A single tyrosine supplied the only aromatic ring at this binding site, sitting on a strand among leucines, valines and many acidic side chains. It belonged to our target, a PepSY domain-containing protein from Nitrococcus mobilis.

Here was the target sequence: MFAVMRNRFTGLALLLLGSLTHAEELDQDDARRLLEAGAIRPLSVILQTAQATRPGRVLEVELERESGQVIYEVEVIDRRGRIWELHIDAATGRLLRTEREK

And here was the starting design, an 83-residue minibinder: QERKINSILFYQTLLEIARGSPEALRVVESLFRSNRDPDADEVVEAFRKNGLDVTIESLRRAAVEFARKNGLDASIFKDLFEQ

Predicted starting complex, target first:
């Protein structure tokens, strides 16, 4: 009954020289590996920081590596419809910064 | 920006669901190591193969409850449970 569609993306080779300061988005395999190694805090800890900082609904969660630091980026929409991006240190769960998106 | 939130959220939600059961935790970790992006049917099958009685509906309820408890938009899990 169900057609299982495997998303097959051939990896695009990105040739970026001198880009060590750019943020790199991490995927679910990276997140699993980092959690198993104890290098990042569980998502529930990250969400506690996000809710304490900006009450609302979480719309998006991304994991990035920037200059060797792993960061959770959390998008929250508040009761007024304002969207905020929170940057949270994944290793500690501490809030790094908050930005208004729109 | 690439949206990978459902896979990350699904994995960690399953870890929370399994937190009281070393056997369930082992199943979740083994499944995600061998299958990059399992769907709900694959999770239920992995649990069943290891003697854990989990249904699609019980898994869906646990994921929705995790979303509710953490202020997540419930639609984050929609693609994992839609038929």
């Amino acid at each position: 009954m169900f057609a299982v569609m495997r998303n097959r993306f051939t990896g695009l080779a990105l040739l970026l020289l001198g880009s060590l300061t750019h943020a790199e988005e991490l995927d679910q395999d990276d997140a699993r590996r980092l959690l198993e190694a104890g290098a990042i805090r569980p998502l529930s800890v990250i969400l506690q920081t996000a809710q304490a900082t900006r009450p609302g609904r979480v719309l998006e969660v991304e994991l990035e590596r920037e200059s060797g630091q792993v960061i959770y980026e959390v998008e929250v929409i508040d009761r007024r419809g304002r969207i905020w991006e929170l940057h949270i240190d994944a290793a500690t769960g501490r809030l790094l910064r908050t930005e208004r998106e729109k | 920006q690439e949206r990978k939130i459902n896979s990350i959220l699904f994995y960690q939600t399953l870890l929370e669901i399994a937190r009281g059961s070393p056997e369930a935790l082992r199943v979740v970790e083994s499944l995600f190591r061998s299958n990059r992006d399992p769907d709900a049917d694959e999770v239920v099958e992995a649990f069943r193969k290891n003697g854990l009685d989990v249904t699609i509906e019980s898994l869906r309820r646990a994921a929705v409850e995790f979303a509710r408890k953490n202020g997540l938009d419930a639609s984050i899990f929609k693609d994992l449970f839609e038929q």

Every structure and every effect on binding you will hear about was computed, not measured. At the outset, the binder's first helix lay against target Gln28, Leu35 and Leu43 and reached that tyrosine, Tyr72. Its second helix faced target Arg32 and Glu36, and a later loop rested on target Leu47 and Val58. This design was our first lead.

The opening variant changed binder serine 7 to glutamate and glutamate 29 to arginine, and was predicted to bind about as avidly as the current lead. Ser7, in the first helix, had rested on target Gln28, while Glu29, in the second, had grazed target Glu36. The variant could not be placed reliably, so its contacts were unknown, and neither mutation was kept.

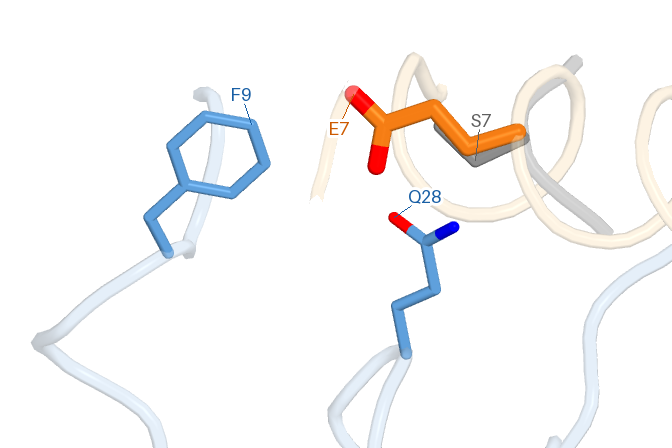
Binder serine 7 to glutamate near target Phe9 and Gln28, with the old side chain in gray, the new one in orange and target residues in blue. Throughout, dashed lines are the polar contacts of just the one model drawn; the text counts only contacts that most of the models share.

Changing arginine 33 to isoleucine yielded a binder expected to grip the target less firmly than the current lead. From the second helix, Arg33 had formed a salt bridge with target Glu36, despite the like charge of target Arg32 nearby. Losing that bridge may have been the cost, though there was no trustworthy pose to check. Arginine stayed.

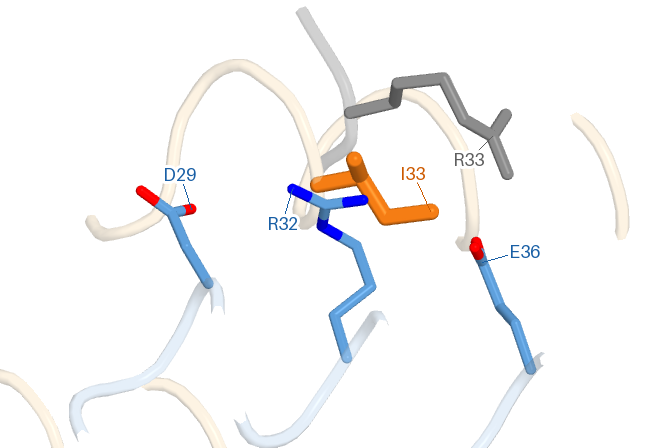
Arginine 33 to isoleucine, overlaid on the earlier design's pose, with target Asp29, Arg32 and Glu36.

With glutamate 2 to arginine and isoleucine 76 to tyrosine included, the binder was predicted to track the current lead closely. Glu2, in the opening loop, had only brushed target Glu60, and Ile76, in the fifth helix, had skimmed target Val58 and Leu59. Neither replacement found a lasting contact, and both were dropped.

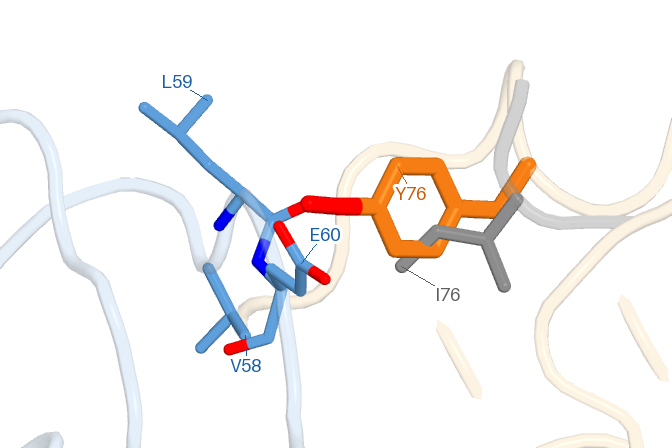
Isoleucine 76 to tyrosine, with target Val58, Leu59 and Glu60.

For isoleucine 76 to leucine, the computed interface was better than that of the current lead. Where isoleucine had hardly reached the target strand, leucine settled against its Leu59. Leucine branches one carbon farther from the backbone, which probably put its methyl groups within better reach of that nonpolar surface. This variant became the lead.

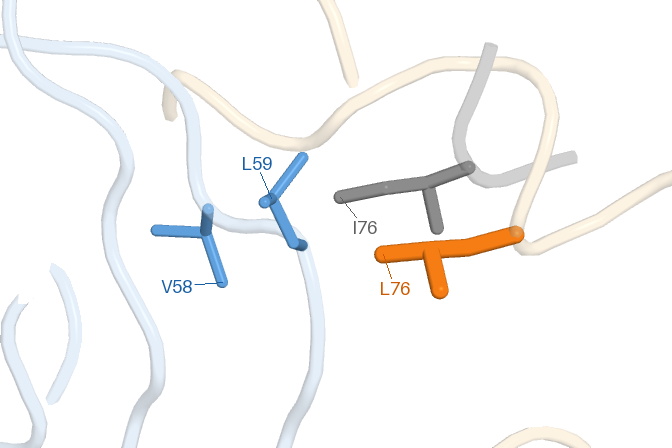
Isoleucine 76 to leucine, with target Val58 and Leu59.

On changing isoleucine 5 to arginine, predicted engagement of the target persisted essentially unchanged. In the binder's opening loop, Ile5 had lain along target Glu60, Val61 and Glu62. Arginine still touched both glutamates and formed a salt bridge with Glu60, but left Val61. Gain and loss may have cancelled, and the lead kept isoleucine.

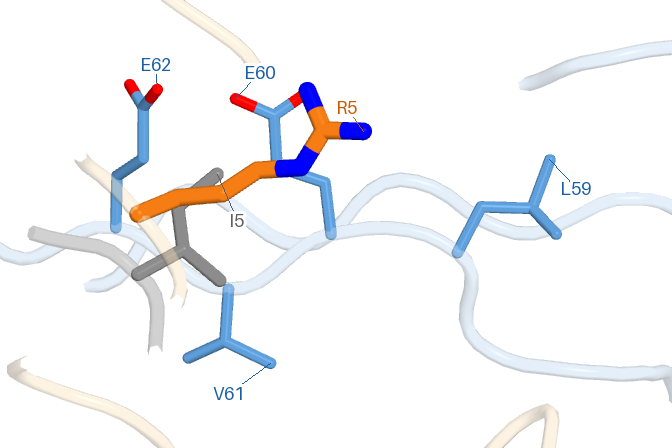
Isoleucine 5 to arginine, with target Leu59, Glu60, Val61 and Glu62.

The binder with arginine 33 to alanine was expected to bind less avidly than the current lead. Arg33 had leaned on target Arg32 and paired with target Glu36, and a methyl group offers neither that reach nor that charge. No dependable pose emerged, so this explanation remained an inference. The variant was set aside.

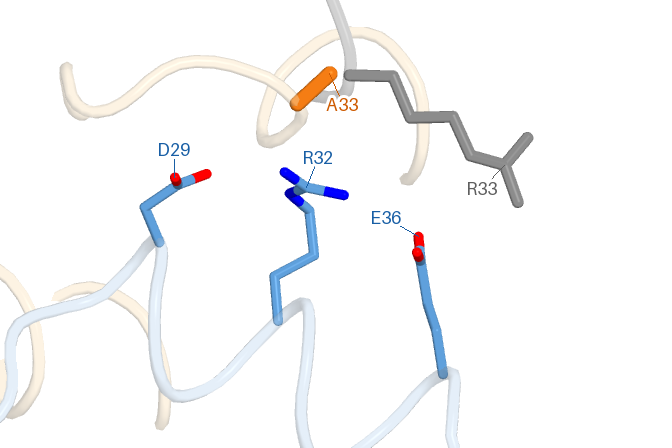
Arginine 33 to alanine, overlaid on the earlier design's pose, with target Asp29, Arg32 and Glu36.

Together, isoleucine 8 to alanine and glutamine 12 to leucine yielded a binder predicted to grip far more firmly than the current lead. Both sat in the first helix. Ile8 had touched target Asp27, Gln28 and Ala31, whereas alanine touched only Asp27. Gln12 had lain against target Leu35 and Leu43, hydrogen bonding to the Leu43 backbone and to Tyr72. Leucine gave up those bonds and nestled among target Ala31, Leu43 and Tyr72.

Elsewhere, binder Leu9 met target Leu43, binder Tyr11 met target Ala31, and binder Arg3 gained a salt bridge to target Glu75, while binder Arg36 lost its packing against target Asp29. A nonpolar side chain plausibly suited this greasy patch, and the smaller alanine may have let the helix settle, but the variant could not separate the two effects. Both mutations were carried forward.

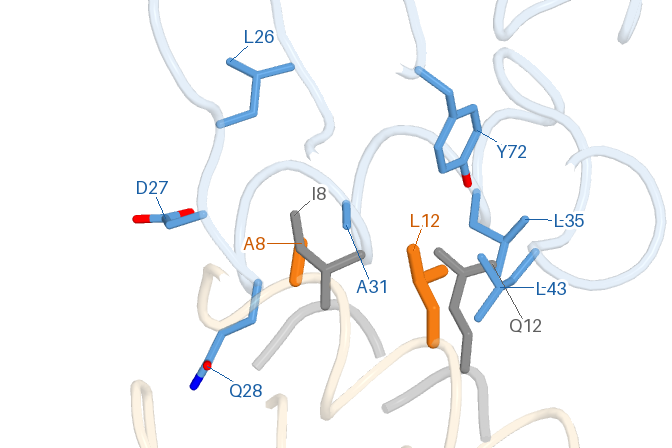
Glutamine 12 to leucine and isoleucine 8 to alanine, with target residues including Asp27, Ala31, Leu35, Leu43 and Tyr72.

With asparagine 70 to leucine included, the binder was expected to outbind the current lead. Asn70, in the fourth helix, had touched target Leu47, and leucine spread across Ser44, Leu47 and Gln48 of that target helix. Other contacts shifted too: binder Leu76 gained target Val58, while binder Gly71 lost a backbone hydrogen bond to it. Better coverage of the helix seemed the likely benefit, and Leu70 joined the lead.

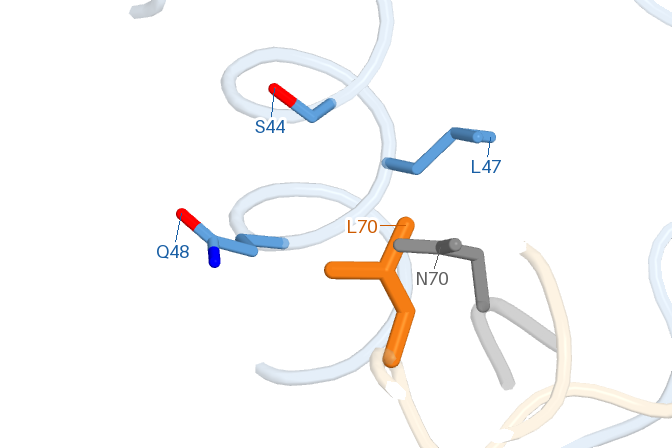
Asparagine 70 to leucine, with target Ser44, Leu47 and Gln48.

For leucine 12 to glutamine, the modelled interface was far worse than that of the current lead. Glutamine recovered its hydrogen bonds to target Tyr72 and the Leu43 backbone, but lost leucine's packing against Ala31 and Tyr72. Binder Asn6 and Ser7 also lost hydrogen bonds to the target backbone. Because Ala8 remained, this reversal isolated position 12, suggesting that nonpolar fit there was worth more than glutamine's bonds. Leucine was retained.

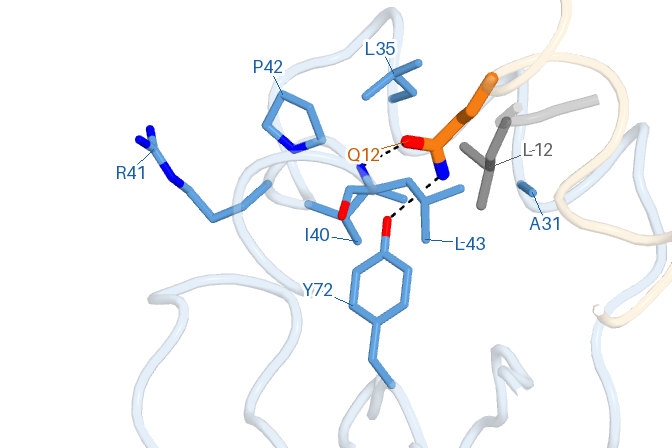
Leucine 12 to glutamine, with target residues including Ala31, Leu35, Leu43 and Tyr72.

On changing phenylalanine 66 to leucine, predicted engagement waned sharply relative to the current lead. From the fourth helix, the ring had covered target Leu43 and Leu47, whereas leucine held no stable contact with the target. Binder Leu70 also slipped off target Gln48. Being hydrophobic was apparently not enough without the ring's reach, and Phe66 stayed.

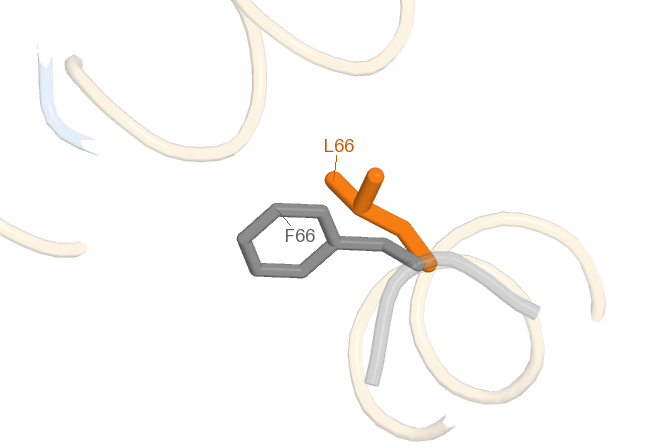
Phenylalanine 66 to leucine, with the old binder overlaid on the new pose and no target residue close enough to draw.

Isoleucine 5 to arginine came up again, and this binder was predicted to bind more avidly than the current lead. In this background neither side chain touched the target consistently, so the contacts did not explain the gain. Longer-range attraction to the acidic target was possible, although the same mutation had earlier made no clear difference. Arg5 was adopted.

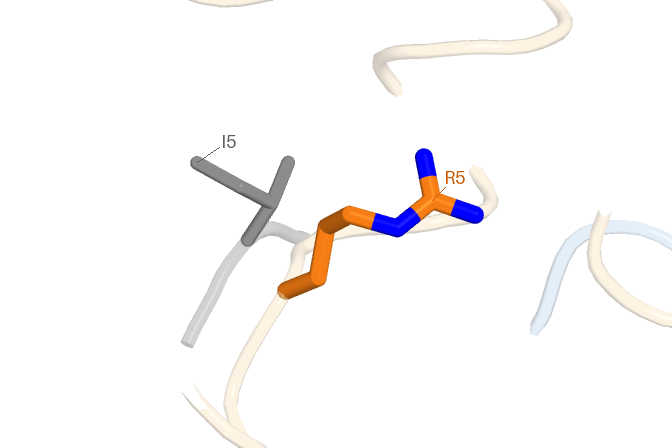
Isoleucine 5 to arginine, with no target residue near enough to draw.

Changing arginine 36 to aspartate yielded a binder expected to grip about as firmly as the current lead. This loop position traded a salt bridge with target Asp29 for a like-charge encounter, yet kept its backbone hydrogen bond to target Gln28, and binder Asn35 added another. Perhaps the backbone mattered more here than the side chain. The lead was unchanged.

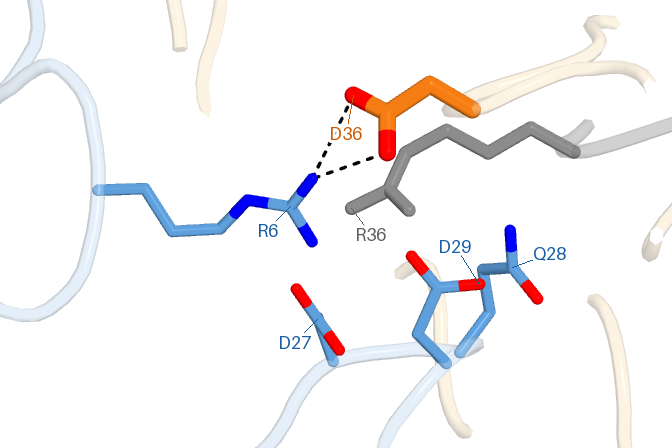
Arginine 36 to aspartate, with target Arg6, Asp27, Gln28 and Asp29.

With threonine 13 to valine included, the binder was predicted to underperform the current lead. Both side chains, in the first helix, merely grazed target Leu43, so the local contacts offered no explanation. Binder Tyr11 lost target Gln28, and binder Leu76 lost target Val58 and Leu59, hinting at a shift in how the binder sat. Threonine stayed.

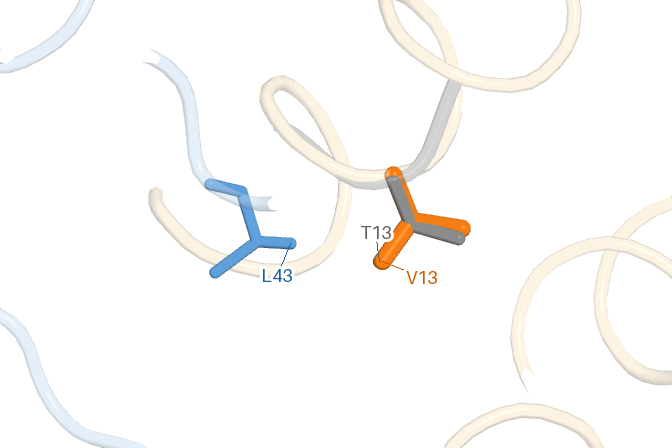
Threonine 13 to valine, with target Leu43.

For arginine 33 to alanine, now in a newer background, the computed interface was about equal to that of the current lead. Alanine gave up the salt bridge to target Glu36 and scarcely reached target Arg32. The same mutation had been costly earlier, so the contacts acquired since may have made that bridge dispensable. It was not adopted.

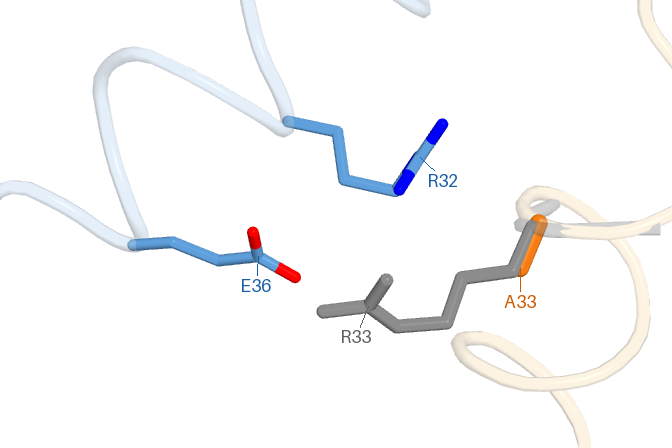
Arginine 33 to alanine, with target Arg32 and Glu36.

On changing binder leucine 72 to lysine, modelled engagement fell below that of the current lead. This loop leucine had lain among target Leu47, Gln51 and Val58. Lysine kept the latter two and hydrogen bonded to Gln51, but lost Leu47. The new polar bond apparently did not repay the lost hydrophobic contact, and leucine remained.

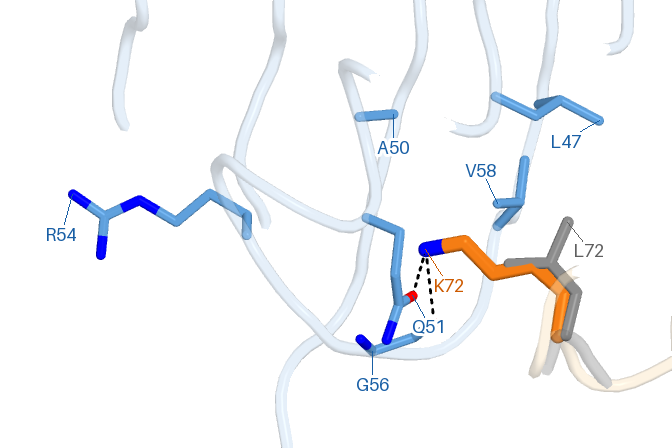
Binder leucine 72 to lysine, with target residues including Leu47, Gln51 and Val58.

The binder with glutamate 29 to arginine alone was expected to bind about as avidly as the current lead. The mutation removed a negative charge from beside target Glu36, but arginine found no regular partner. That repulsion had presumably cost little, and the mutation was not kept.

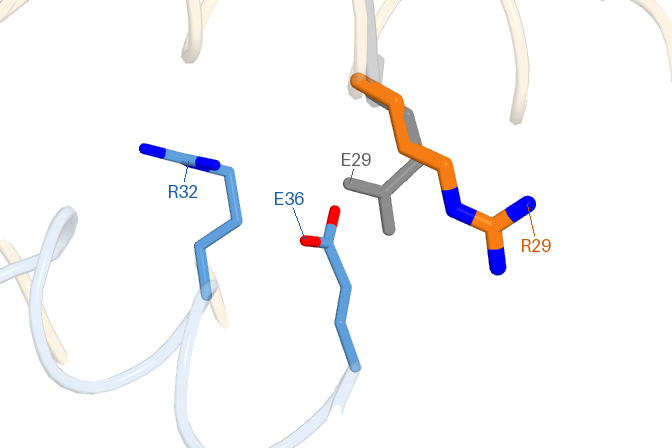
Glutamate 29 to arginine, with target Arg32 and Glu36.

Combining glutamate 16 to asparagine with phenylalanine 77 to lysine yielded a binder predicted to grip far less firmly than the current lead. Glu16, in the first helix, had hydrogen bonded to the backbone of target Leu43 and Ser44 and to the Ser44 side chain. Phe77, in the fifth, had rested on target Leu47. A carboxylate suits the exposed backbone amides at the start of a helix, and a ring suits leucine, so either loss could have hurt. The variant had no reliable pose and isolated neither mutation, and both were discarded.

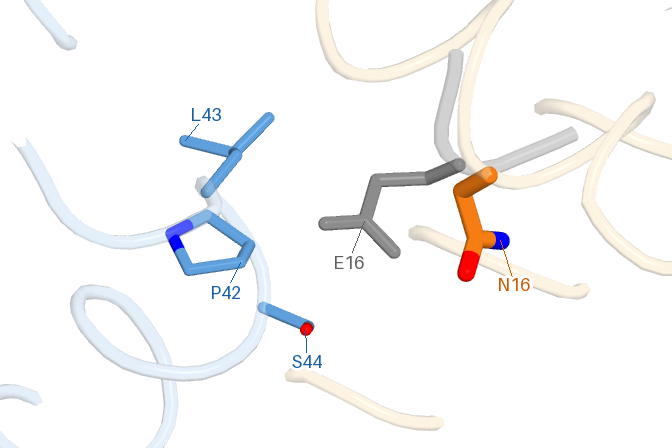
Glutamate 16 to asparagine, overlaid on the earlier design's pose, with target Pro42, Leu43 and Ser44.

With glutamate 45 to arginine included, the binder was expected to stay level with the current lead. Neither residue at this third-helix position made a persistent contact with the target, which was probably why reversing the charge mattered so little. Glutamate stayed.

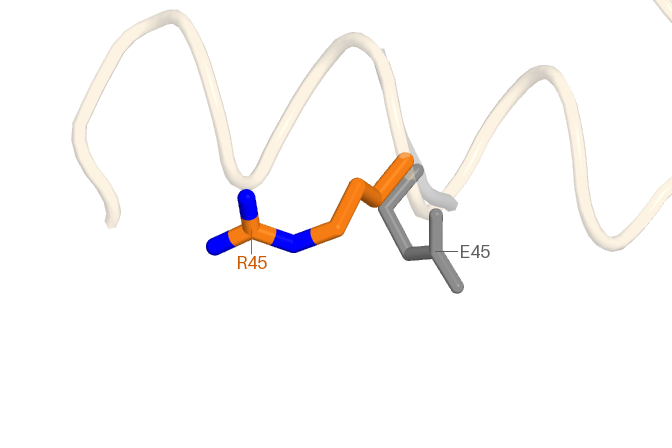
Glutamate 45 to arginine, with no target residue close enough to show.

The best design overall therefore carried isoleucine 5 to arginine, isoleucine 8 to alanine, glutamine 12 to leucine, asparagine 70 to leucine and isoleucine 76 to leucine. It was predicted to bind far better than the starting design, with a confidently modelled interface.

Here was its sequence: QERKRNSALFYLTLLEIARGSPEALRVVESLFRSNRDPDADEVVEAFRKNGLDVTIESLRRAAVEFARKLGLDASLFKDLFEQ

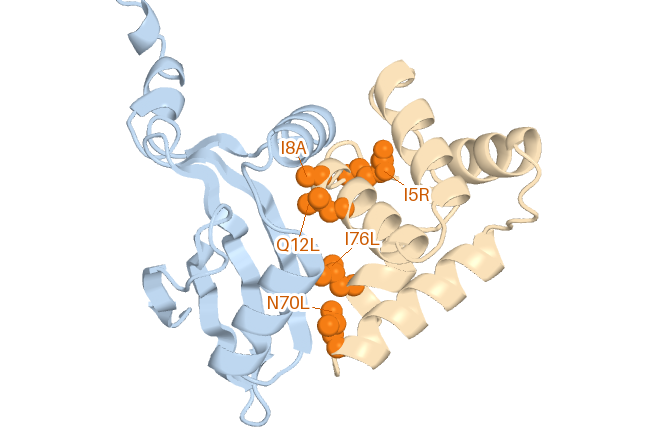
The whole final complex, with the target in pale blue, the binder in pale orange and the side chains that differ from the start as orange spheres.

So what did this target want from a binder? Above all, the predictions favored well-fitted hydrophobic side chains. That meant leucine at binder position 12, against target Ala31, Leu35, Leu43 and Tyr72, and phenylalanine at 66, spanning target Leu43 and Leu47. Binder leucines at 70, 72 and 76 extended the cover from target Leu47 to the strand bearing Val58 and Leu59.

The predictions also favored keeping binder Glu16 for hydrogen bonds at the start of the target helix and Phe77 for packing, although these were tested only together. Ala8 was never tested alone, and the preferences for Arg5 and Thr13 had no direct contact to explain them. Charge reversals at binder positions 29, 36 and 45 made little difference, and Arg33 seemed to matter only in the earlier designs.

What the predictions argued against was trading nonpolar packing for hydrogen bonds at binder positions 12 or 72, replacing the ring at 66 with leucine, or giving up Glu16 and Phe77 together. On this highly charged target, they mostly rewarded a close fit over the leucines.